# A helical minibinder and its variants against an acyl carrier protein

The starting design is an 86-residue minibinder that lays its first and third helices across a mostly helical face of its target, an acyl carrier protein from Actinomycetes.

Target: MTTTTVLDELRSMLVQVLDQYGLDDVEITRETSFHDDLGLESIDLVTLGSLLVEHYGEHVNLAAFLAELDIDRVIALTVGDLVDFVIARVA

Starting binder: LNPRERGTKKIYQEMFEAFYKKAKKFQKEEGKDSKELKELIEKFESLLKRFKKAEDFKEVEELKAQLTGTFDEIIEVIKEIKKANQ

This is the structural model for those sequences.
Amino acid sequence: MTTTTVLDELRSMLVQVLDQYGLDDVEITRETSFHDDLGLESIDLVTLGSLLVEHYGEHVNLAAFLAELDIDRVIALTVGDLVDFVIARVA
Amino acid sequence: LNPRERGTKKIYQEMFEAFYKKAKKFQKEEGKDSKELKELIEKFESLLKRFKKAEDFKEVEELKAQLTGTFDEIIEVIKEIKKANQ
């Protein structure tokens, strides 16, 4: 599974989350911040965690990944960070 | 709860447990003097205990909303503490 494929799949999941806010025209890159750039709330991150398990399986556990990070790293989390996490789990 | 709903609840629970641990760590390291942070973390913990025990779908969804709302308040307080410390 390639970096480009994972990014496209995450982009699709994020569009699903963002559609409820009317933000489906926002550009999403590896540098895009979940909080600062997309304005995502904790409910959206929880939803994303569920979508990840649904798509990739239980070994892609966002909660376990976040457990390794301090709160300021979680607040600053980017799409690229999540892509790298997913690739590490599905490779 | 049917098996799918139970599986989804477990995912939410793991996320909320991770959130709780992070808020507690920040409180101990940088937020000991904040009564607001302490009260919000206590509220979050109480909600999480109820969430773990909830078996009604409507109750699970209601508690999910309250947990995420409370954690977003915690994040805002954390941001204020970090800004004041600069």
């Amino acid at each position: 599974m390639t970096t480009t494929t994972v990014l496209d799949e995450l982009r699709s999941m994020l569009v699903q989350v963002l559609d409820q806010y009317g933000l489906d025209d926002v550009e999403i890159t590896r540098e895009t911040s979940f909080h600062d750039d997309l304005g995502l709330e904790s409910i959206d991150l929880v939803t994303l965690g569920s979508l990840l398990v649904e798509h990739y399986g239980e070994h892609v556990n966002l909660a376990a990944f976040l457990a390794e990070l301090d709160i300021d790293r979680v607040i600053a989390l980017t799409v690229g960070d999540l892509v790298d996490f997913v690739i590490a789990r599905v490779a | 709860l049917n098996p799918r709903e139970r599986g989804t609840k477990k995912i939410y629970q793991e996320m909320f447990e991770a959130f709780y641990k992070k808020a507690k760590k920040f409180q101990k390291e940088e937020g000991k003097d904040s009564k607001e942070l302490k009260e919000l973390i206590e509220k979050f913990e109480s909600l999480l205990k109820r969430f773990k025990k909830a078996e009604d779908f409507k109750e699970v969804e209601e508690l999910k909303a309250q947990l995420t709302g409370t954690f977003d308040e915690i994040i805002e307080v954390i941001k204020e503490i970090k800004k004041a410390n600069q």

On binder helix 1, Ile11, Tyr12, Met15 and Phe19 cover a largely nonpolar patch that includes the target's Leu45, Val46, Val53 and Leu62. Helix 3 crosses target Ser42 and Ile43, and both helices close around target Ile71.

The structures are models, and every gain, loss or tie in affinity is likewise calculated, not measured. Each mutant is built on and compared with the best design so far, called the parent. Substitutions are always in the binder.

## Ala18 to Gly

Changing Ala18 to Gly in helix 1 leaves predicted affinity about the same. Alanine only grazes target Ala63, so glycine has little to give up. Binder Ile11 also slips off target Ser50 and Val53, at no evident cost. The parent is kept.

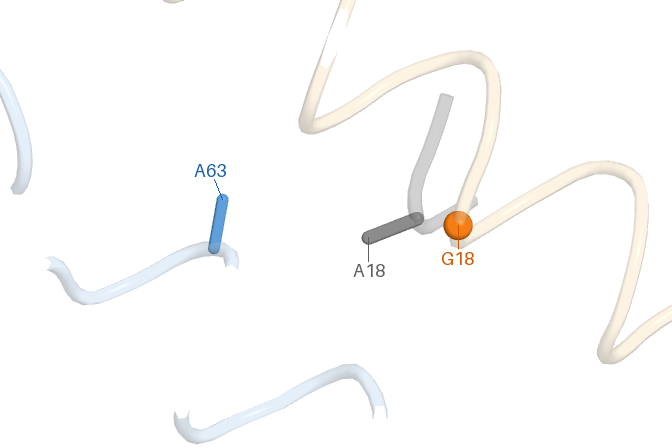
Ala18 to Gly beside target Ala63, with the old side chain gray, the new one orange and the target blue. In every panel, a dashed line is a polar contact in that particular model; the text counts only contacts that most of the models share.

## Met15 to Ile and Thr68 to Ala

With Met15 to Ile and Thr68 to Ala, the mutant comes out far ahead in the prediction and becomes the parent. Ile15 keeps methionine's contacts with target Val46, Leu62 and Ala63 but gives up Leu45 and Leu66, the latter now reached by binder Phe19. On helix 3, Ala68 rests against target Ser42 and Ile43, as threonine did. More compact side chains may let the helices settle better, though the two contributions cannot be separated.

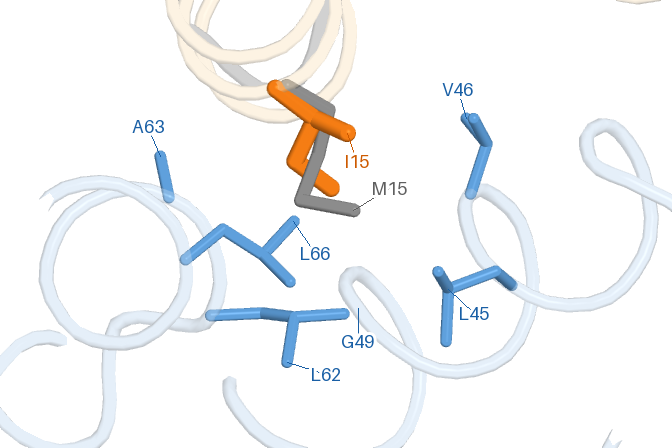
Met15 to Ile among target Leu45, Val46, Leu62, Ala63 and Leu66.

## Ile11 to Glu and Ala68 to Pro

Predicted affinity decreases sharply when Ile11 to Glu is paired with Ala68 to Pro. Glu11 trades nonpolar contact with target Ser50 and Val53 for a hydrogen bond to Ser50. Pro68 stays against target Ile43 and makes a backbone hydrogen bond to Ser42, but proline tends to distort a helix. Either change could be responsible, and neither is kept.

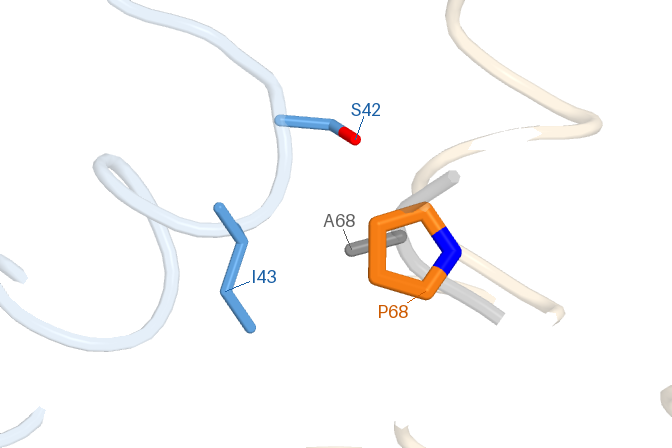
Ala68 to Pro next to target Ser42 and Ile43.

## Ile15 to Phe and Ala68 to Ser

Ile15 to Phe with Ala68 to Ser is strongly disfavored by the calculation. Phe15 gains target Ser42 and Leu66 while leaving Ala63, and Ser68 replaces alanine's packing with hydrogen bonding to Ser42. Meanwhile binder Ile11 loses target Ser50 and Val53, and binder Glu14 loses its hydrogen bond to target Asn61, suggesting that the bulky ring displaces this stretch of helix 1.

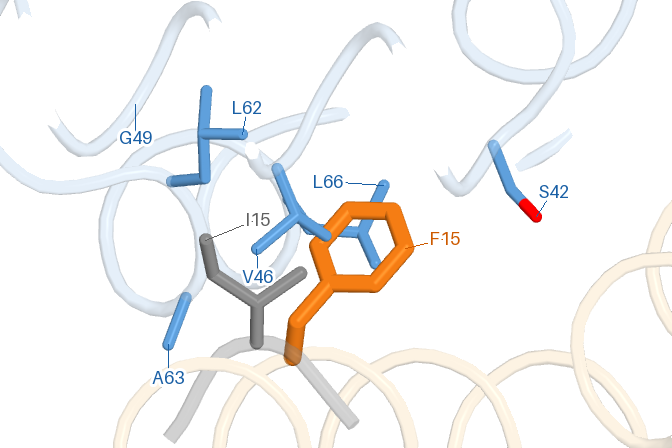
Ile15 to Phe among target Ser42, Val46, Leu62, Ala63 and Leu66.

## Ile11 to Phe and Glu14 to Met

The mutant carrying Ile11 to Phe and Glu14 to Met falls far behind in the prediction. It has no reliably modelled placement, so its contacts cannot be read. In the parent, Ile11 lies against target Ser50 and Val53, and Glu14 hydrogen-bonds to target Asn61. Crowding the first site or losing that bond could each matter.

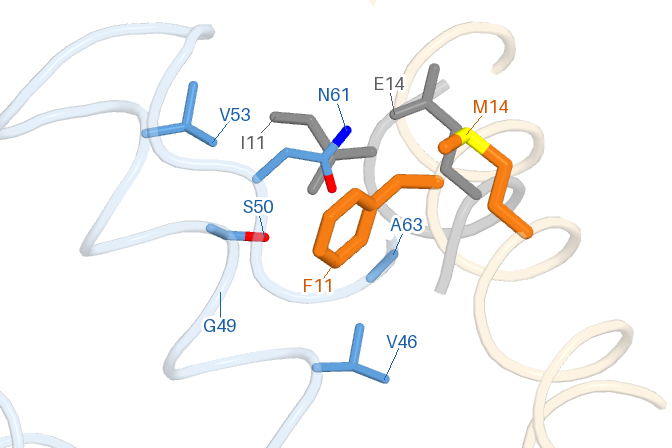
Ile11 to Phe and Glu14 to Met with target Ser50, Val53 and Asn61.

## Glu14 to Ile and Lys64 to His

Combining Glu14 to Ile with Lys64 to His gives a binder predicted to bind far more weakly. Isoleucine cannot supply the side-chain hydrogen bond to target Asn61, and histidine lacks the long aliphatic stem that Lys64, on helix 3, can lay against target Val46. The modelled complex is again uncertain, so these explanations are tentative.

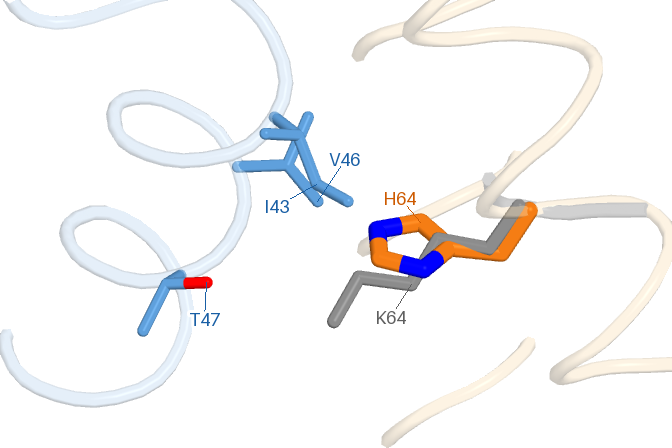
Lys64 to His near target Ile43, Val46 and Thr47.

## Tyr12 to Phe and Phe26 to Trp

Tyr12 to Phe and Phe26 to Trp, both in helix 1, come out about level with the parent in the prediction and are not kept. Phe12 retains target Val46 and adds Ser50, while Trp26 covers target Ile71 as phenylalanine did. The new rings appear to do much the same work as the old.

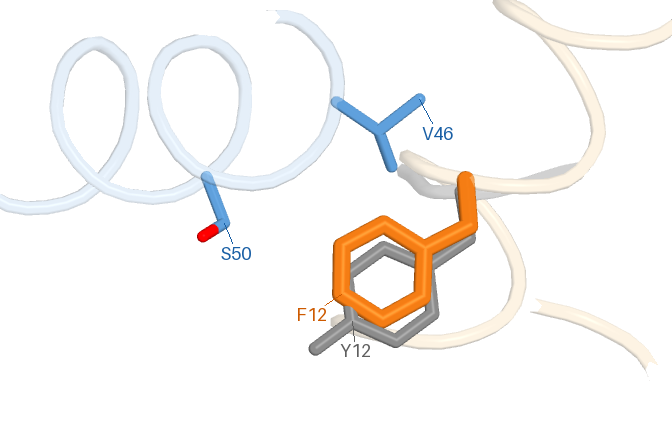
Tyr12 to Phe beside target Val46 and Ser50.

## Ile11 to Gln and Ala18 to Met

Together, Ile11 to Gln and Ala18 to Met bring a large decrease in predicted affinity. Like glutamate earlier, Gln11 hydrogen-bonds to target Ser50 and abandons Val53, so any problem here probably goes beyond charge. Met18 reaches target Leu66 and Ala67 in place of Ala63. Binder Ile15, Phe16 and Phe19 lose target Leu62, Val46 and Leu45, respectively, which suggests a loosened hydrophobic core at the interface.

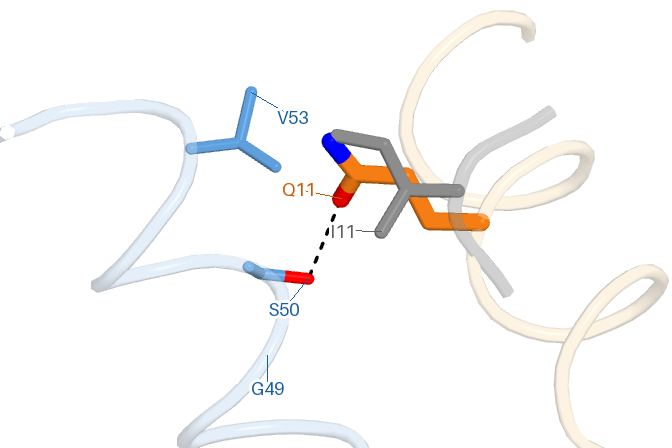
Ile11 to Gln facing target Gly49, Ser50 and Val53.

## Phe16 to Leu

On its own, Phe16 to Leu puts the mutant far behind in the prediction. The parent's ring, on helix 1, contacts target Val46, whereas the leucine variant cannot be placed on the target with any certainty. Since leucine is also hydrophobic, the ring's size or shape probably matters, perhaps also for bracing the binder's own fold.

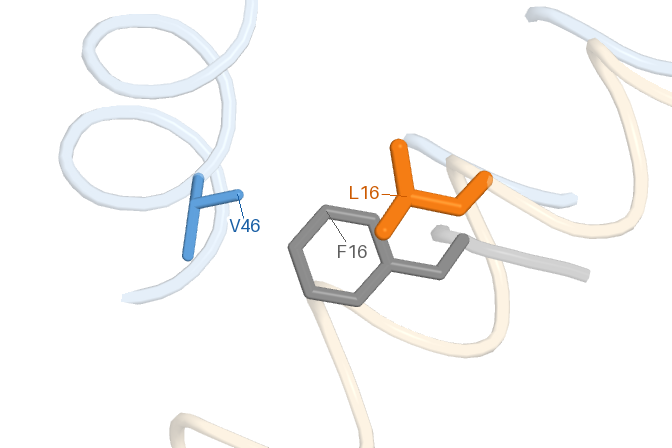
Phe16 to Leu beside target Val46.

## Lys22 to Leu

Replacing Lys22 with Leu increases predicted affinity, and this mutant is the next parent. From helix 1, the lysine hydrogen-bonds to the target backbone at Leu66, Ala67 and Leu69 and also touches Val74. Leucine simply rests against target Asp70. The contacts do not explain the gain, although leucine favors helices and may spare the cost of partly burying a charge.

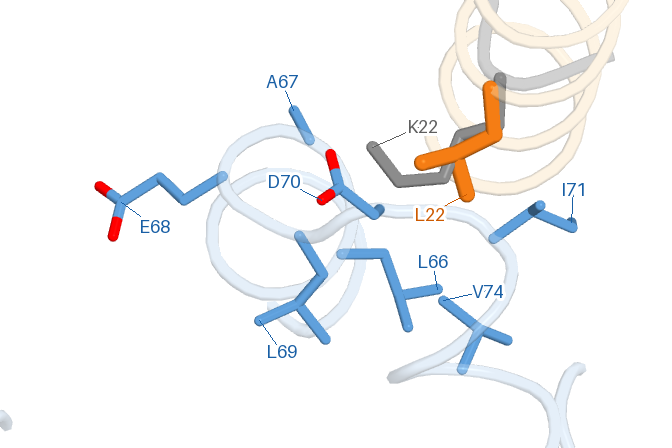
Lys22 to Leu with target Leu66, Ala67, Leu69, Asp70 and Val74.

## Ile11 to Leu and Phe19 to Ile

The calculation heavily disfavors Ile11 to Leu with Phe19 to Ile. Leu11 preserves the contacts with target Ser50 and Val53. Phe19, however, spans target Ser42, Leu45, Val46 and Leu66, and the shorter Ile19 holds no lasting contact with the target. Losing the ring is the likelier cause, though it is not tested alone.

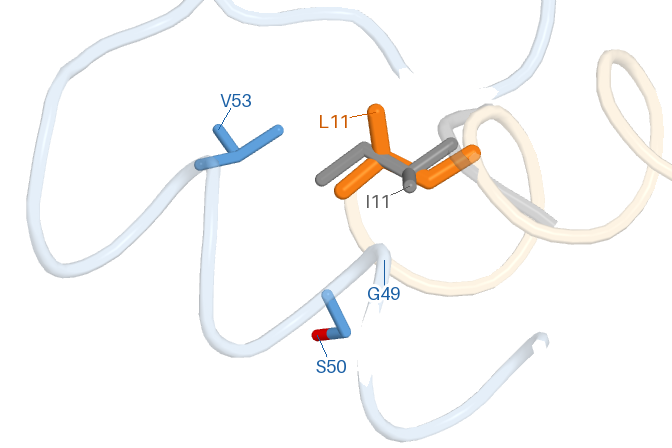
Ile11 to Leu facing target Gly49, Ser50 and Val53.

## Glu14 to Phe and Lys25 to Tyr

With Glu14 to Phe and Lys25 to Tyr, the design is predicted to bind much more weakly. Phe14 forfeits the hydrogen bond to target Asn61 and merely brushes Ala63. Farther along helix 1, neither lysine nor tyrosine at position 25 engages the target consistently here. Suspicion therefore falls on position 14, in keeping with the earlier methionine and isoleucine mutants.

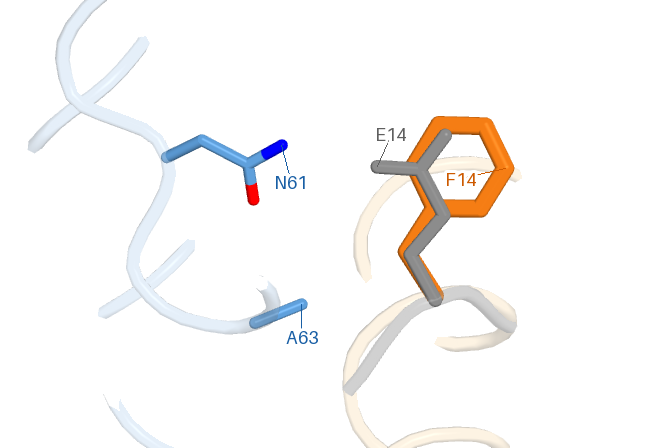
Glu14 to Phe near target Asn61 and Ala63.

## Tyr12 to Ala and Ala65 to Leu

Tyr12 to Ala with Ala65 to Leu is predicted to bind more tightly, and both substitutions pass into the parent. Ala12 gives up most of tyrosine's contact with target Val46, while Leu65 on helix 3 turns a glancing contact with target Ile43 into real packing. Binder Ile11 gains target Gly49 and binder Ala18 gains target Ala67, although binder Phe19 loses target Val46 and Leu66. Better coverage of Ile43 and a resettled helix 1 are both plausible contributors.

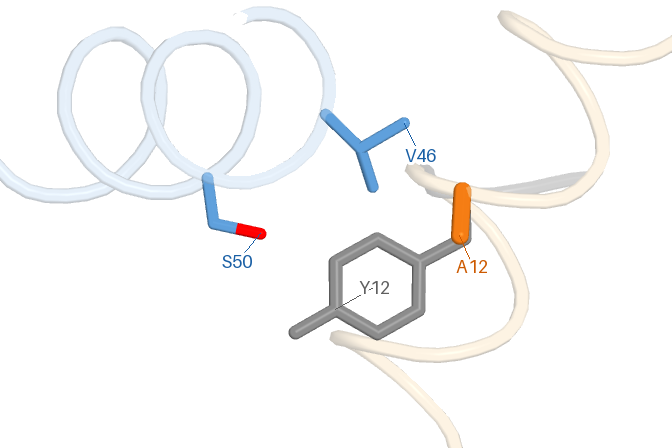
Tyr12 to Ala beside target Val46 and Ser50.

## Gln66 to Glu and Ile75 to Leu

Gln66 to Glu and Ile75 to Leu, both in helix 3, make no appreciable difference to predicted affinity, so the parent stands. Binder position 66 has no stable target partner before or after. Leu75 keeps the contact with the target's own Ile75 and adds target Ile71, apparently an even exchange of similar side chains.

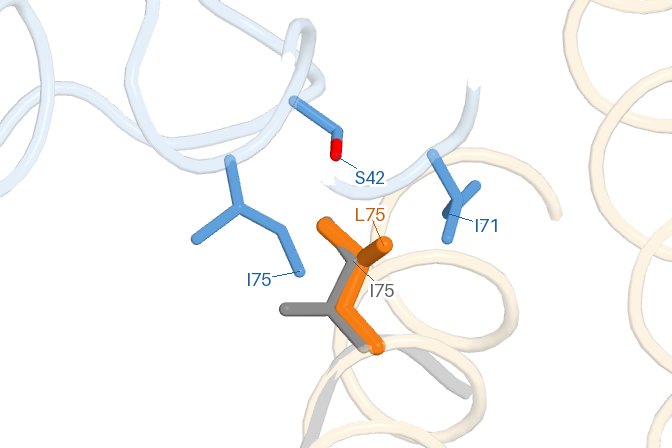
Binder Ile75 to Leu with target Ser42, Ile71 and Ile75.

## Lys64 to Leu and Asp72 to Lys

When Lys64 to Leu accompanies Asp72 to Lys, predicted affinity decreases steeply. Binder Asp72 sits near the like charge of target Glu41, and lysine turns that into a salt bridge. But it sacrifices aspartate's hydrogen bonds to the backbone and side chain of target Ser42, which may be worth more. Leu64 keeps target Ile43 but loses Val46, so it could share the blame.

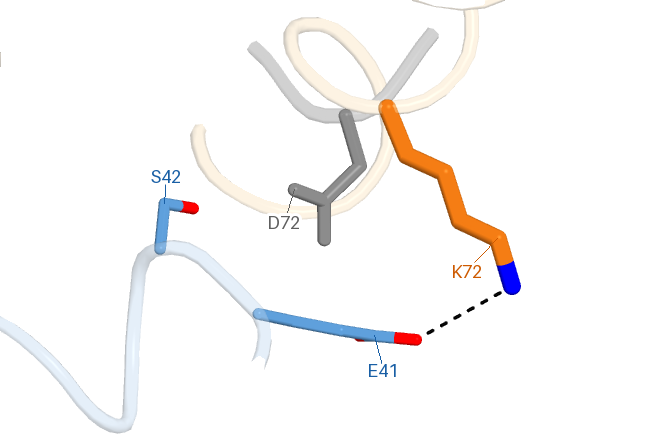
Binder Asp72 to Lys beside target Glu41 and Ser42.

## Ile11 to Val and Ala18 to Glu

Ile11 to Val with Ala18 to Glu roughly ties with the parent in the calculation and is not carried forward. Val11 retains target Gly49 but not Ser50 or Val53, while Glu18 adds target Leu66 to alanine's contacts with Ala63 and Ala67. A salt bridge forms between binder Arg4 and target Glu54 as one between binder Lys25 and target Asp70 disappears. The gains and losses may cancel.

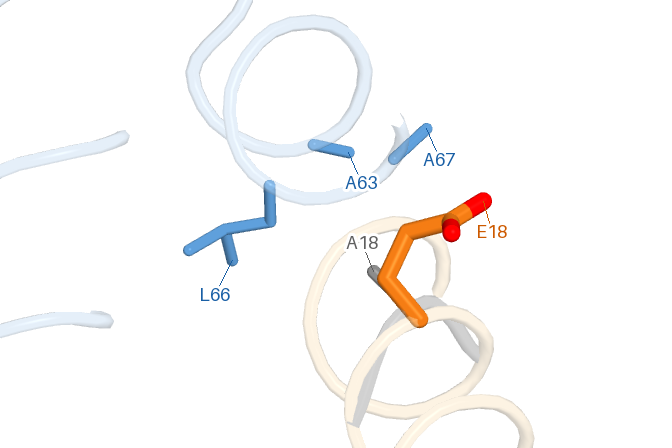
Ala18 to Glu against target Ala63, Leu66 and Ala67.

## Ala12 to Thr and Lys82 to Leu

After Ala12 to Thr and Lys82 to Leu, predicted affinity is essentially unchanged, and the parent remains. Thr12 restores packing against target Val46. Near the end of helix 3, Leu82 loses lysine's salt bridge to target Asp72 and hardly reaches that residue. Either the bridge contributes little or other contacts compensate.

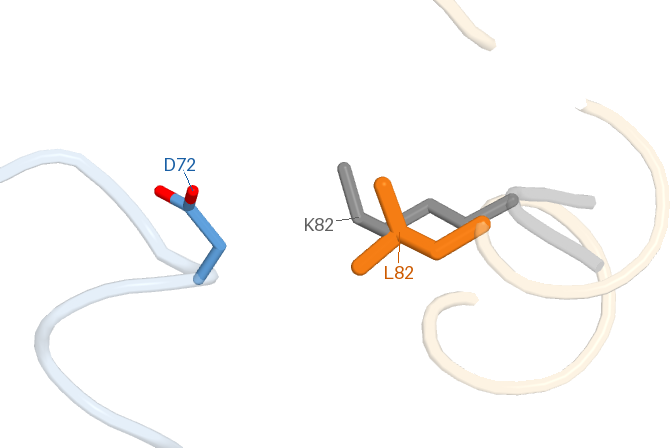
Lys82 to Leu near target Asp72.

## Ala18 to Glu and Ile75 to Leu

The pairing of Ala18 to Glu with Ile75 to Leu is neither favored nor disfavored by the calculation, and is not kept. As before, Glu18 adds target Leu66, Leu75 adds target Ile71, and binder Lys25 loses its salt bridge to target Asp70. Extra contact at these sites seems to bring no net benefit.

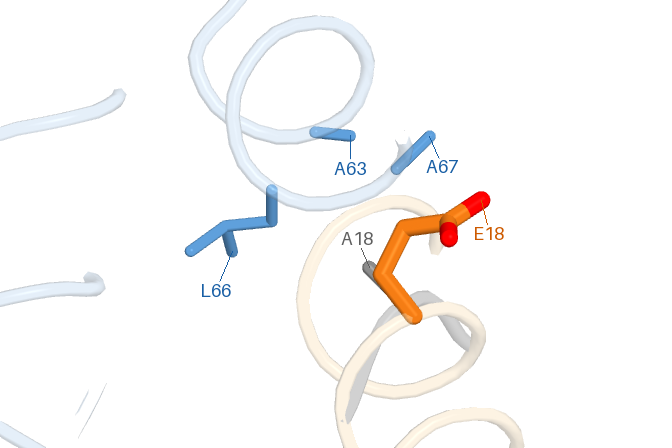
Ala18 to Glu with target Ala63, Leu66 and Ala67.

## The final design and what the target asks of a binder

The best design combines Tyr12 to Ala, Met15 to Ile, Lys22 to Leu, Ala65 to Leu and Thr68 to Ala. It comes out far ahead of the start in the prediction, with a confidently modelled interface.

Final binder: LNPRERGTKKIAQEIFEAFYKLAKKFQKEEGKDSKELKELIEKFESLLKRFKKAEDFKEVEELKLQLAGTFDEIIEVIKEIKKANQ

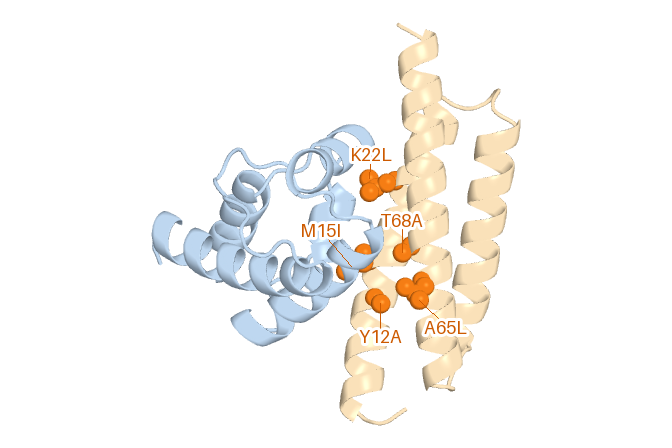
The final complex, with the target pale blue, the binder pale orange and side chains that differ from the start as orange spheres.

The predictions favor a closely fitted hydrophobic face on helix 1, covering the target patch around Leu45, Val46, Val53 and Leu62. That means a branched aliphatic residue at binder position 11, isoleucine at 15, and phenylalanine at 16 and 19. Leucine is preferred to lysine at 22, beside the target's Asp70 loop. On helix 3, the favored designs set Leu65 and a small Ala68 against target Ile43 and retain Lys64, while binder Phe71 and Ile78 join Phe26 around target Ile71. The preferences at 16 and 22 rest on single substitutions; the others are inferred from pairs or from contacts alone.

The polar contacts that appear worth preserving run from binder Glu14 to target Asn61 and from binder Asp72 to target Ser42. Binder positions 12, 18, 26, 66, 75 and 82 allow some variation. The calculations disfavor mutants with polar or aromatic residues at 11, hydrophobic ones at 14, a ring at 15, no ring at 16 or 19, or proline or serine at 68. They also argue against pursuing a salt bridge to target Glu41 at the expense of the hydrogen bonds to Ser42.